Biochemist: How does a small helical protein grip a surface that offers so little to hold? This site is mostly loops rich in proline, alanine and glycine, with a few lysines, a glutamine and an arginine around them. Many of its polar groups belong to the backbone, so a binder has to cover small greasy patches without leaving those groups unsatisfied. The target is a DUF3455 domain-containing protein from Betaproteobacteria, and the binder is a 64-residue minibinder.
Target sequence: MKRVLVAVAVSLALPVVAQTPEAVTPKGVKPAMTLTGSGPLGYECKNTDGKFAWAGPVPNAKLTDKAGKEVGKYVAGPKWELADGSTVTGKQVATAPGAAGSIPLQLVDASGGTKQFDGVVNIQRINTKGGVAPADVCDAKSVGTKKEVGYSADYVFFKK
Starting binder sequence: QRLMSFEEVLRELYEYMAENPGMSPEEFEALERELLRLALPEDRERLEREFRRIYHMYYLAPFF

Backbone model:
């Protein structure tokens, strides 16, 4: 815990260049494509066994390529779908902290990739911005309330 | 020891989390207690709510 006491007064105002943590860096694979996801994450206030929390998030995001063209969507599953019918899904296998106010960085073991996603074995979420659960209180009086929170992130698709 | 603002506490939390990947829920709670002790009194209630949201996001929420 000694590091908690060190950073009380930082006089250097230079931005910290974030590096992708090892915890979400896949091994033995090569980046094949990077898409930017942006849009709403859906939340709903729920009571699960007496514990109130914002359930979700449920993504409904667009995917854009490096030229800024919308090429697909990212939806629940998780599932990445491109306009040409390419699809891929997977399971999260690791996370790392994002910037304050941002959803976590993530590593996915990918499966079922078709077309442009054929051979994709990992998907990495980085450069996350926003998307965290609403600050609004979730309690018995607000159960069933739905909220949308904007986010963006980069998704890197890896092949062997 | 100078007390920390809301923003300073959150920055310290995220820096610690980045340096300590795989931190357990119990370790997070211990860090939360220490950081709240160092926080300005007027920020503590707001920070407690923020820590609960972060805890939920990293330890309880299903993945997407």
């Amino acid at each position: 815990m000694k590091r908690v006491l060190v950073a009380v007064a930082v006089s250097l105002a230079l931005p910290v260049v974030a590096q992708t943590p090892e915890a979400v860096t896949p091994k033995g694979v090569k980046p094949a494509m990077t898409l930017t996801g942006s849009g709403p994450l859906g939340y709903e206030c729920k009571n699960t066994d007496g514990k109130f929390a914002w359930a979700g998030p449920v993504p409904n995001a667009k995917l854009t390529d490096k030229a800024g063209k919308e090429v697909g969507k990212y939806v629940a599953g998780p599932k990445w779908e491109l306009a040409d019918g390419s699809t891929v899904t997977g399971k999260q296998v690791a996370t790392a902290p994002g910037a304050a106010g941002s959803i976590p960085l993530q590593l996915v073991d990918a499966s079922g990739g078709t077309k442009q996603f054929d051979g994709v074995v990992n998907i990495q979420r980085i450069n996350t911005k926003g998307g965290v659960a609403p600050a609004d209180v979730c309690d018995a009086k607000s159960v069933g309330t739905k909220k949308e929170v904007g986010y963006s992130a980069d998704y890197v698709f890896f092949k062997k | 020891q100078r007390l920390m603002s809301f923003e300073e506490v959150l920055r310290e939390l995220y820096e610690y989390m980045a340096e300590n990947p795989g931190m357990s829920p119990e370790e997070f709670e211990a860090l939360e207690r220490e950081l709240l002790r160092l926080a300005l009194p007027e920020d503590r209630e707001r920070l407690e709510r923020e820590f609960r949201r972060i805890y939920h996001m990293y330890y309880l929420a299903p993945f997407f």

Structural biologist: One caution first: the structures and the binding changes we discuss are a model's predictions, and nobody has observed them in an experiment. Each mutant is compared with the parent, the best design so far.

Biochemist: The first mutant combines Glu8 to Lys, Ala18 to Gly and Leu38 to Tyr. In the starting binder, Glu8 and Ala18 on helix 1 only graze the target's Val8 and Pro97, while Leu38 on helix 2 sits against its Leu5. I was wondering whether these changes are predicted to make a weaker binder.

Structural biologist: Not weaker, just equivalent by prediction, so the parent stays. Lys8 now rests on Val8, Gly18 still grazes Pro97, and Tyr38 has no steady partner. Perhaps these contacts at the edge matter little, though three changes together can hide opposing effects.

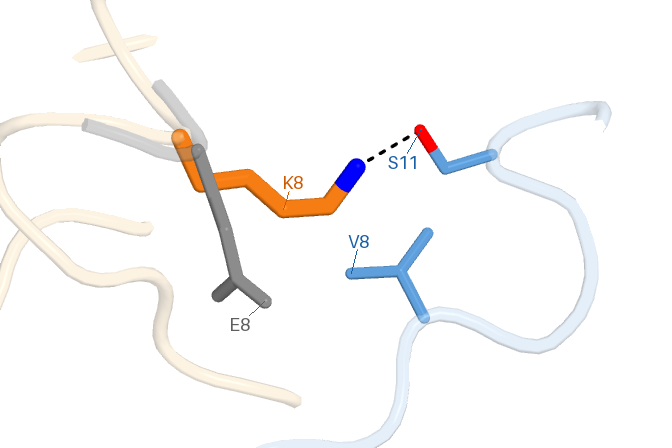
Close-up of Glu8 to Lys beside the target's Val8 and Ser11, with the old side chain gray, the new one orange and the target's residues blue. The close-ups each come from a single predicted structure, whose polar contacts are dashed; only those that persist from model to model count as bonds in the text.

Biochemist: Next, Leu10 to Ile on helix 1, where the leucine has no steady contact with the target. Say whether that raises predicted binding.

Structural biologist: It does, and Ile10 joins the parent. The new side chain just reaches the target's Ala100, while the binder's Leu38 loses its contact with Leu5. That is a thin basis for a gain, and the contacts don't really explain it.

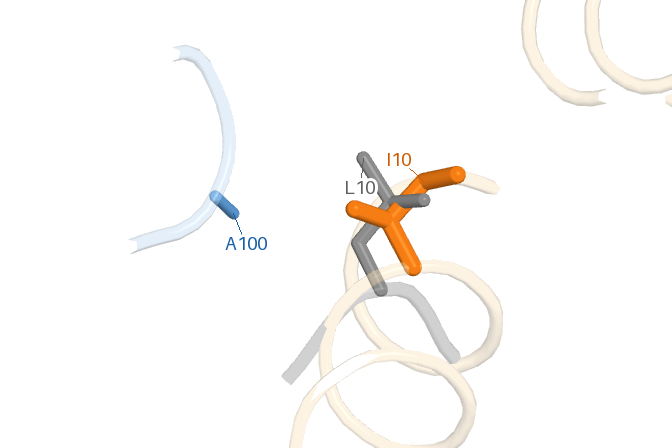
Close-up of Leu10 to Ile, with the target's Ala100.

Biochemist: Phe63 to Asp, then, in the tail after helix 3. The phenylalanine lies against the target's Pro78, Lys91 and Gln92. Does swapping it compromise predicted binding relative to the parent?

Structural biologist: No, the model calls it an improvement, and Asp63 is carried forward. It forms a salt bridge with Lys91, and its side chain hydrogen-bonds to the backbone of Gln92. A small polar group probably suits this polar edge better than a greasy ring.

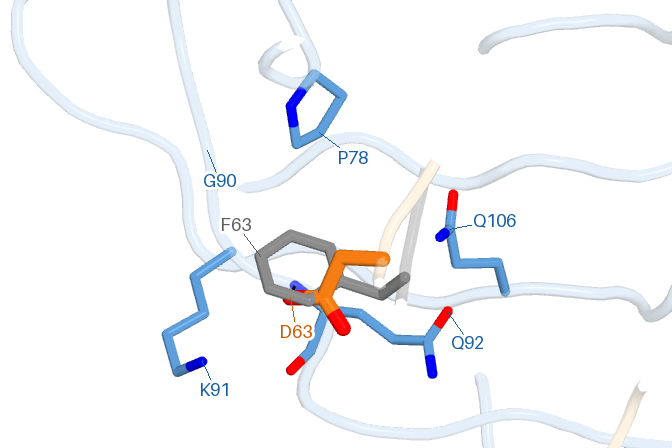
Close-up of Phe63 to Asp, with the target's Pro78, Lys91 and Gln92 among the residues drawn.

Biochemist: Now Glu50 to Ala on helix 3. The glutamate has no steady target contact. Is the mutant expected to bind worse?

Structural biologist: No, about equally, so the parent is unchanged. Ala50 touches nothing on the target either, which probably explains the flat result. The binder's Arg53 does lose a hydrogen bond to the backbone of Ala133, without a predicted penalty.

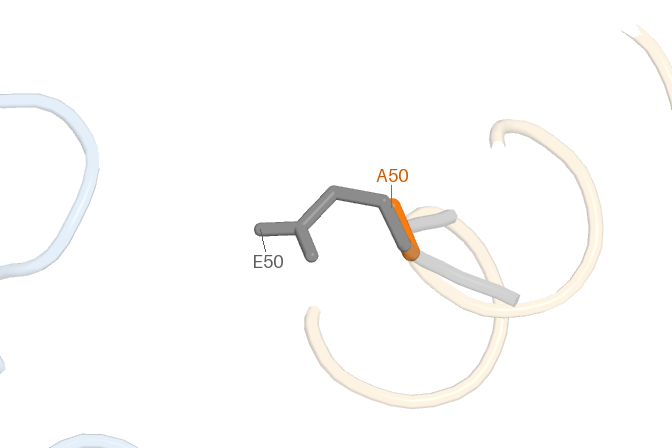
Close-up of Glu50 to Ala, with no target residue close enough to be drawn.

Biochemist: Another triple: Arg53 to Lys, Tyr58 to Asp and Ala61 to Val. Arg53 hydrogen-bonds to the backbone of the target's Ala133 and Pro134 and lies along Ala135. Tyr58 covers Pro97 and Pro104, and its side chain hydrogen-bonds to the backbone of Gly98. Ala61 merely brushes Gly56 and Pro57. Good or bad for predicted binding?

Structural biologist: Bad, and by a wide margin in the prediction. The mutant is dropped. The model can't place the new side chains reliably, so there are no new contacts to interpret. Putting a charged aspartate where an aromatic ring covered prolines is a likely problem, but the triple can't assign blame.

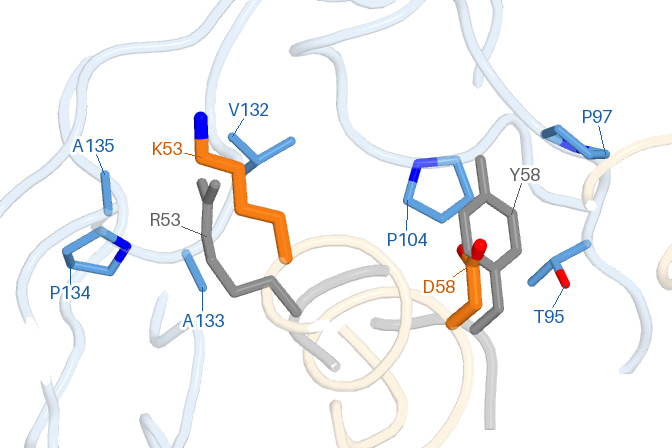
Close-up of Tyr58 to Asp and Arg53 to Lys, with the target's Pro97, Pro104, Ala133 and Pro134 among the residues drawn.

Biochemist: Arg53 and Tyr58 change again, to Glu and Met, along with Phe64 to Leu. Phe64 sits against the target's Pro57, Ile103 and Arg125, and its backbone hydrogen-bonds to Tyr74, Gln106 and Arg125. Could this trio give the binder a tighter predicted hold?

Structural biologist: No, a far looser one, so the parent stands. The binder shifts on the target. Glu53 rests on Ala133, Met58 still covers Pro97 and Pro104, and Leu64 keeps the backbone hydrogen bonds. But Tyr58's side-chain hydrogen bond to Gly98 is gone, and so are Asp63's contacts with Gln92. Those losses may contribute, though no single change can be held responsible.

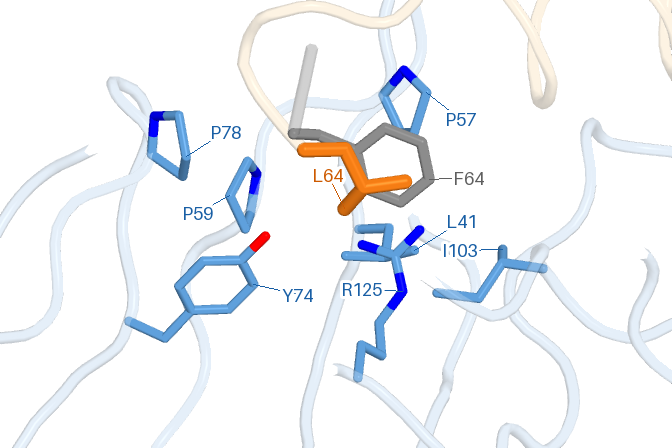
Close-up of Phe64 to Leu, with the target's Leu41, Pro57, Tyr74 and Arg125 among the residues drawn.

Biochemist: Phe64 to Pro, this time alone, replaces that same phenylalanine and its contacts. I was wondering whether it is predicted to bind more weakly.

Structural biologist: Yes, much more weakly, and it is not kept. Pro64 touches only Pro57, and of the three backbone hydrogen bonds only the one to Tyr74 survives. With a single change, the predicted loss belongs to this position. Proline is smaller and not aromatic, so it probably fills the site poorly.

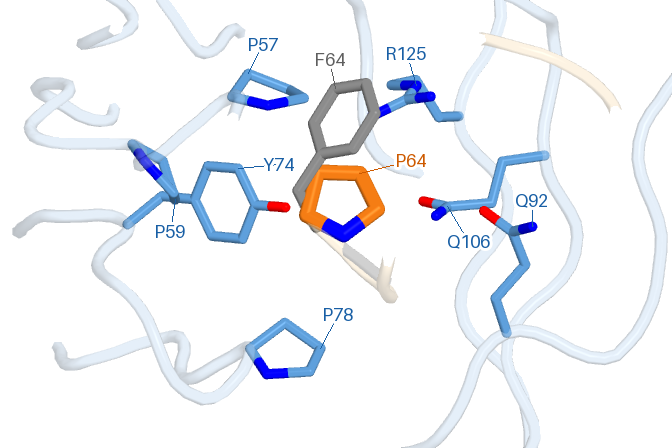
Close-up of Phe64 to Pro, with the target's Pro57, Tyr74, Gln106 and Arg125 among the residues drawn.

Biochemist: Then Glu15 to Arg, Pro21 to Val and Arg46 to Glu together. Only Pro21, in the loop after helix 1, comes near the target, grazing Ala23. Say whether this set raises predicted binding.

Structural biologist: It does, and all three changes enter the parent. Val21 now sits against the target's Ala96 and Pro97, while Arg15 and Glu46 make no contact. Val21's greasy contact is a plausible source of the gain, but nothing here separates it from the other two.

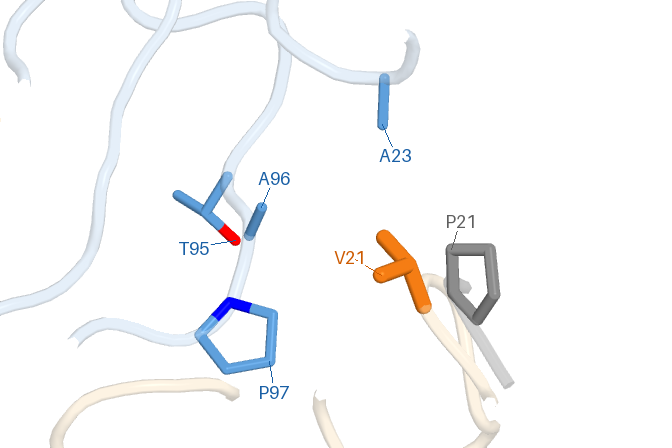
Close-up of Pro21 to Val, with the target's Ala23, Thr95, Ala96 and Pro97.

Biochemist: On helix 3, take Arg52 to Glu, Tyr55 to Phe and Met57 to Leu. Arg52 and Tyr55 have no steady target contact, and Met57 lies on Pro104. Does the set compromise predicted binding?

Structural biologist: No, it's another predicted improvement, and all three are carried forward. Glu52 forms a salt bridge with the target's Lys51, and Leu57 covers Pro57, Pro104 and Val132. Phe55 still touches nothing, while the binder's His56 gains a hydrogen bond to the backbone of Gly56. Opposite charges and wider greasy contact fit the result, but their shares are unknown.

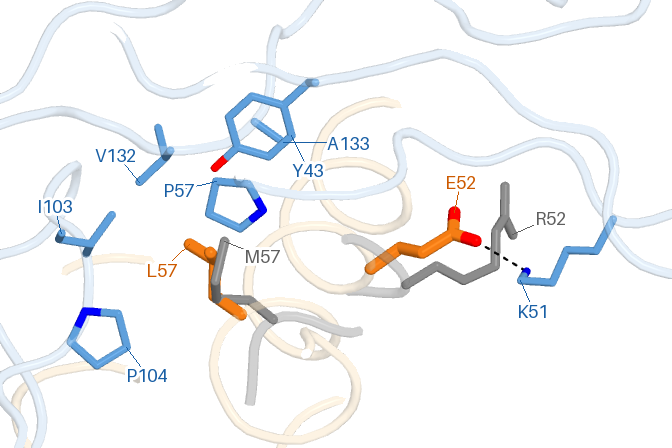
Close-up of Met57 to Leu and Arg52 to Glu, with the target's Lys51, Pro57, Pro104 and Val132 among the residues drawn.

Biochemist: What about Glu12 to Tyr, Ala18 to Val and His56 to Tyr? Glu12 is free of the target in this parent, Ala18 grazes Pro97, and His56 holds the backbone of Gly56. Is the mutant expected to bind worse?

Structural biologist: No, about equally, so the parent stays. Tyr12 finds no partner, Val18 settles on Pro97, and Tyr56 keeps the hydrogen bond while also covering Gly56. The binder shifts, though, and Leu57 loses Pro57. Gains and losses may simply cancel.

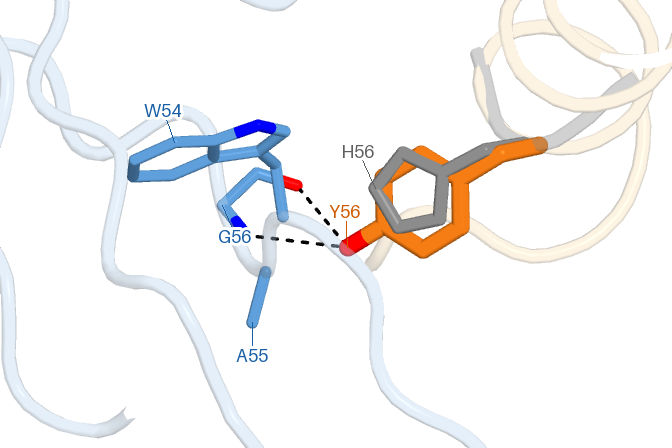
Close-up of His56 to Tyr, with the target's Trp54, Ala55 and Gly56.

Biochemist: Glu48 to Arg, also on helix 3, where the glutamate has no target contact. Good or bad for predicted binding?

Structural biologist: Neither, and the parent is kept. Arg48 doesn't touch the target either, so even a reversal of charge seems to go unnoticed here.

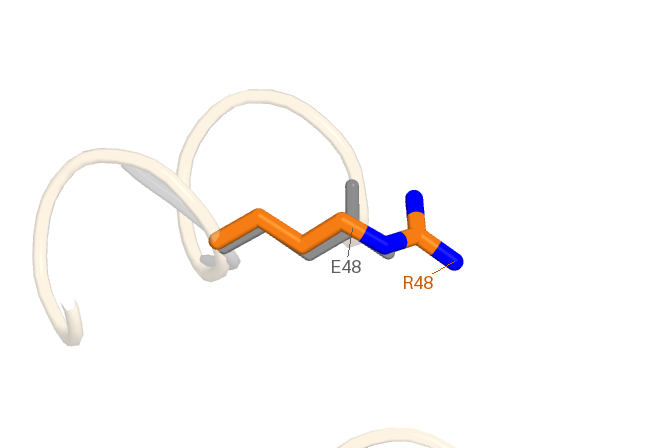
Close-up of Glu48 to Arg, with no target residue close enough to be drawn.

Biochemist: Next come Met4 to Leu, Glu27 to Thr and Glu52 to His. Met4 sits on the target's Val6, Glu27 touches nothing, and Glu52 has its salt bridge with Lys51. Could they give a tighter predicted hold?

Structural biologist: No, the hold stays similar, and the parent is unchanged. Leu4 grazes Val8 instead, Thr27 is still free, and His52 only brushes Ala53. The Lys51 salt bridge may therefore be helpful without being essential, unless another change makes up for its loss.

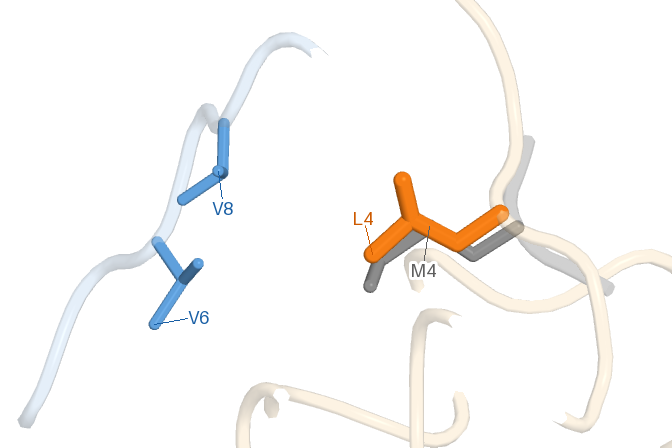
Close-up of Met4 to Leu, with the target's Val6 and Val8.

Biochemist: Back to the tail for Asp63 to Asn. The aspartate's side chain hydrogen-bonds to the backbone of Gln92 and rests against that residue. I was wondering whether the mutant is predicted to be a weaker binder.

Structural biologist: Not weaker, just equivalent, so Asp63 remains in the parent. Asn63 lies against Pro78 and Gln92, and the binder's Pro62 picks up Gly56. Asparagine is similar in size and still polar, so a full negative charge is probably not required.

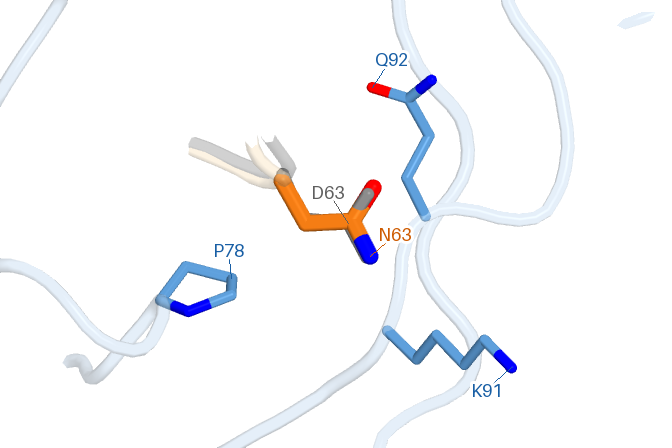
Close-up of Asp63 to Asn, with the target's Pro78, Lys91 and Gln92.

Biochemist: Now three larger aromatics: Ile10 to Phe, Met17 to Tyr and His56 to Tyr. Ile10 grazes Ala100, Met17 covers Pro97, and His56 holds the backbone of Gly56. Say whether they raise predicted binding.

Structural biologist: They don't; they lower it severely, and the parent stays. All three keep their old partners, but the binder shifts, Tyr14 loses Gly98 and Glu52 loses Lys51. Extra bulk on helix 1 may be pushing the binder out of place. His56 to Tyr also appears in a mutant that holds level, so it is the less likely culprit.

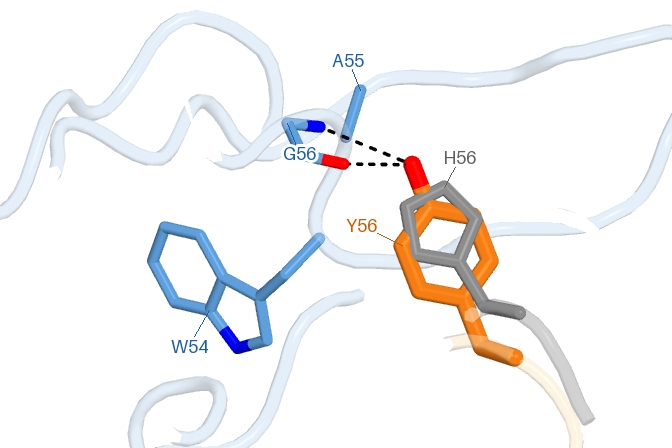
Close-up of His56 to Tyr in this second combination, with the target's Trp54, Ala55 and Gly56.

Biochemist: Glu12 to Gln, Tyr58 to Met and Asp63 to Ser come next. Glu12 is idle, Tyr58 covers Pro97 and Pro104 and hydrogen-bonds to the backbone of Gly98, and Asp63 holds Gln92. Does this compromise predicted binding?

Structural biologist: Yes, badly, and none of it is kept. Gln12 stays idle. Met58 still covers Pro97 and Pro104 but not the Gly98 backbone, and Ser63 trades Gln92 for a backbone hydrogen bond with Gly77. Losing the tyrosine's polar contact is a plausible cause, but Ser63 could share it.

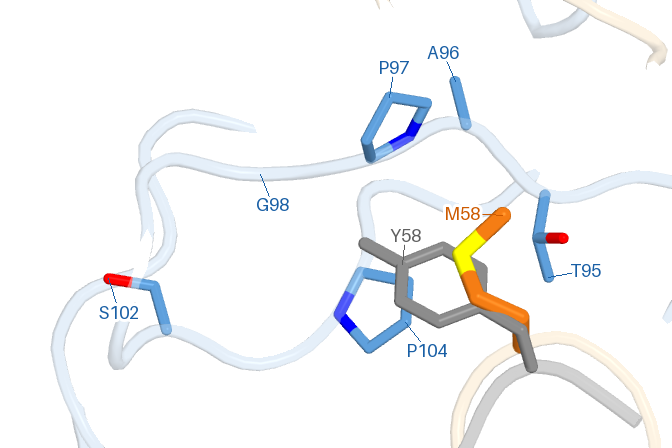
Close-up of Tyr58 to Met, with the target's Thr95, Pro97, Gly98 and Pro104 among the residues drawn.

Biochemist: And Tyr58 to Ile by itself, with those same tyrosine contacts at stake? Is it expected to bind worse?

Structural biologist: Yes, far worse, so the parent stands. Ile58 has no steady target contact, the binder shifts, and His56 loses Gly56. Here the predicted loss traces to position 58 alone. Isoleucine is greasy but has neither an aromatic ring nor a polar group, so it probably can't do both of tyrosine's jobs.

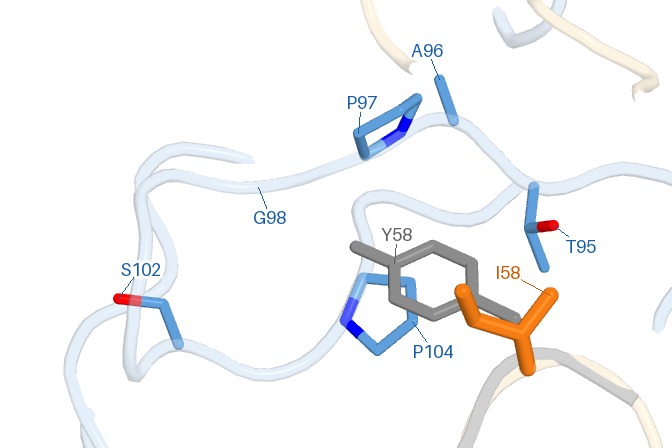
Close-up of Tyr58 to Ile, with the target's Pro97, Gly98 and Pro104 among the residues drawn.

Biochemist: Which design comes out on top?

Structural biologist: The parent as it now stands, with Ile10, Arg15, Val21, Glu46, Glu52, Phe55, Leu57 and Asp63. It is predicted to bind far better than the starting binder.
Final binder sequence: QRLMSFEEVIRELYRYMAENVGMSPEEFEALERELLRLALPEDREELEREFERIFHLYYLAPDF

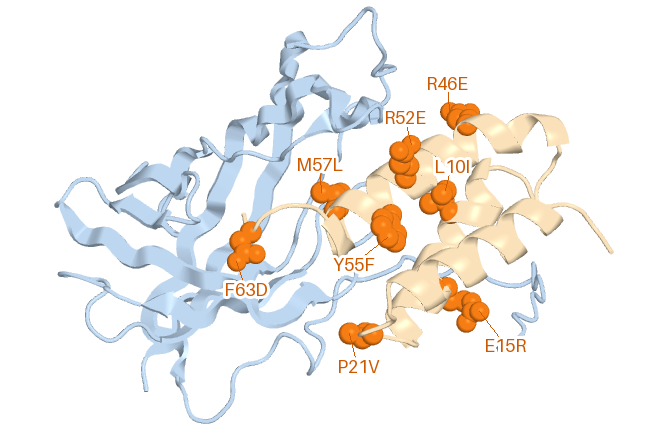
The whole final complex, with the target pale blue, the binder pale orange and the side chains that differ from the start shown as orange spheres.

Biochemist: So what does this target want from a binder?

Structural biologist: Above all, the predictions favor two aromatic anchors. Position 58 wants a tyrosine, to cover Pro97 and Pro104 and reach the backbone of Gly98; every replacement comes with a large predicted loss, and isoleucine does so alone. Position 64 wants a phenylalanine among Pro57, Pro59, Ile103 and Arg125. Proline fails there by itself, and leucine fails in company.

Biochemist: And around those anchors?

Structural biologist: A small polar residue at 63, beside Gln92: aspartate improves on phenylalanine, and asparagine matches aspartate. Medium-sized greasy residues look suitable at 21, against Ala96, and at 57, against Pro57, Pro104 and Val132, though both arrived in groups. Glu52 can pair with Lys51, but that seems negotiable. Arg53 lies by Ala133 and Ala135, and its replacements were tested only alongside changes to Tyr58, so its own value is open.

Biochemist: What should a designer avoid?

Structural biologist: Losing the ring at 58 or 64, first of all. Be wary, too, of adding bulk at 10 and 17 together, since the one mutant that does so shifts and is predicted to bind far worse. Changes at 48 and 50, which don't touch the target, are predicted to matter little.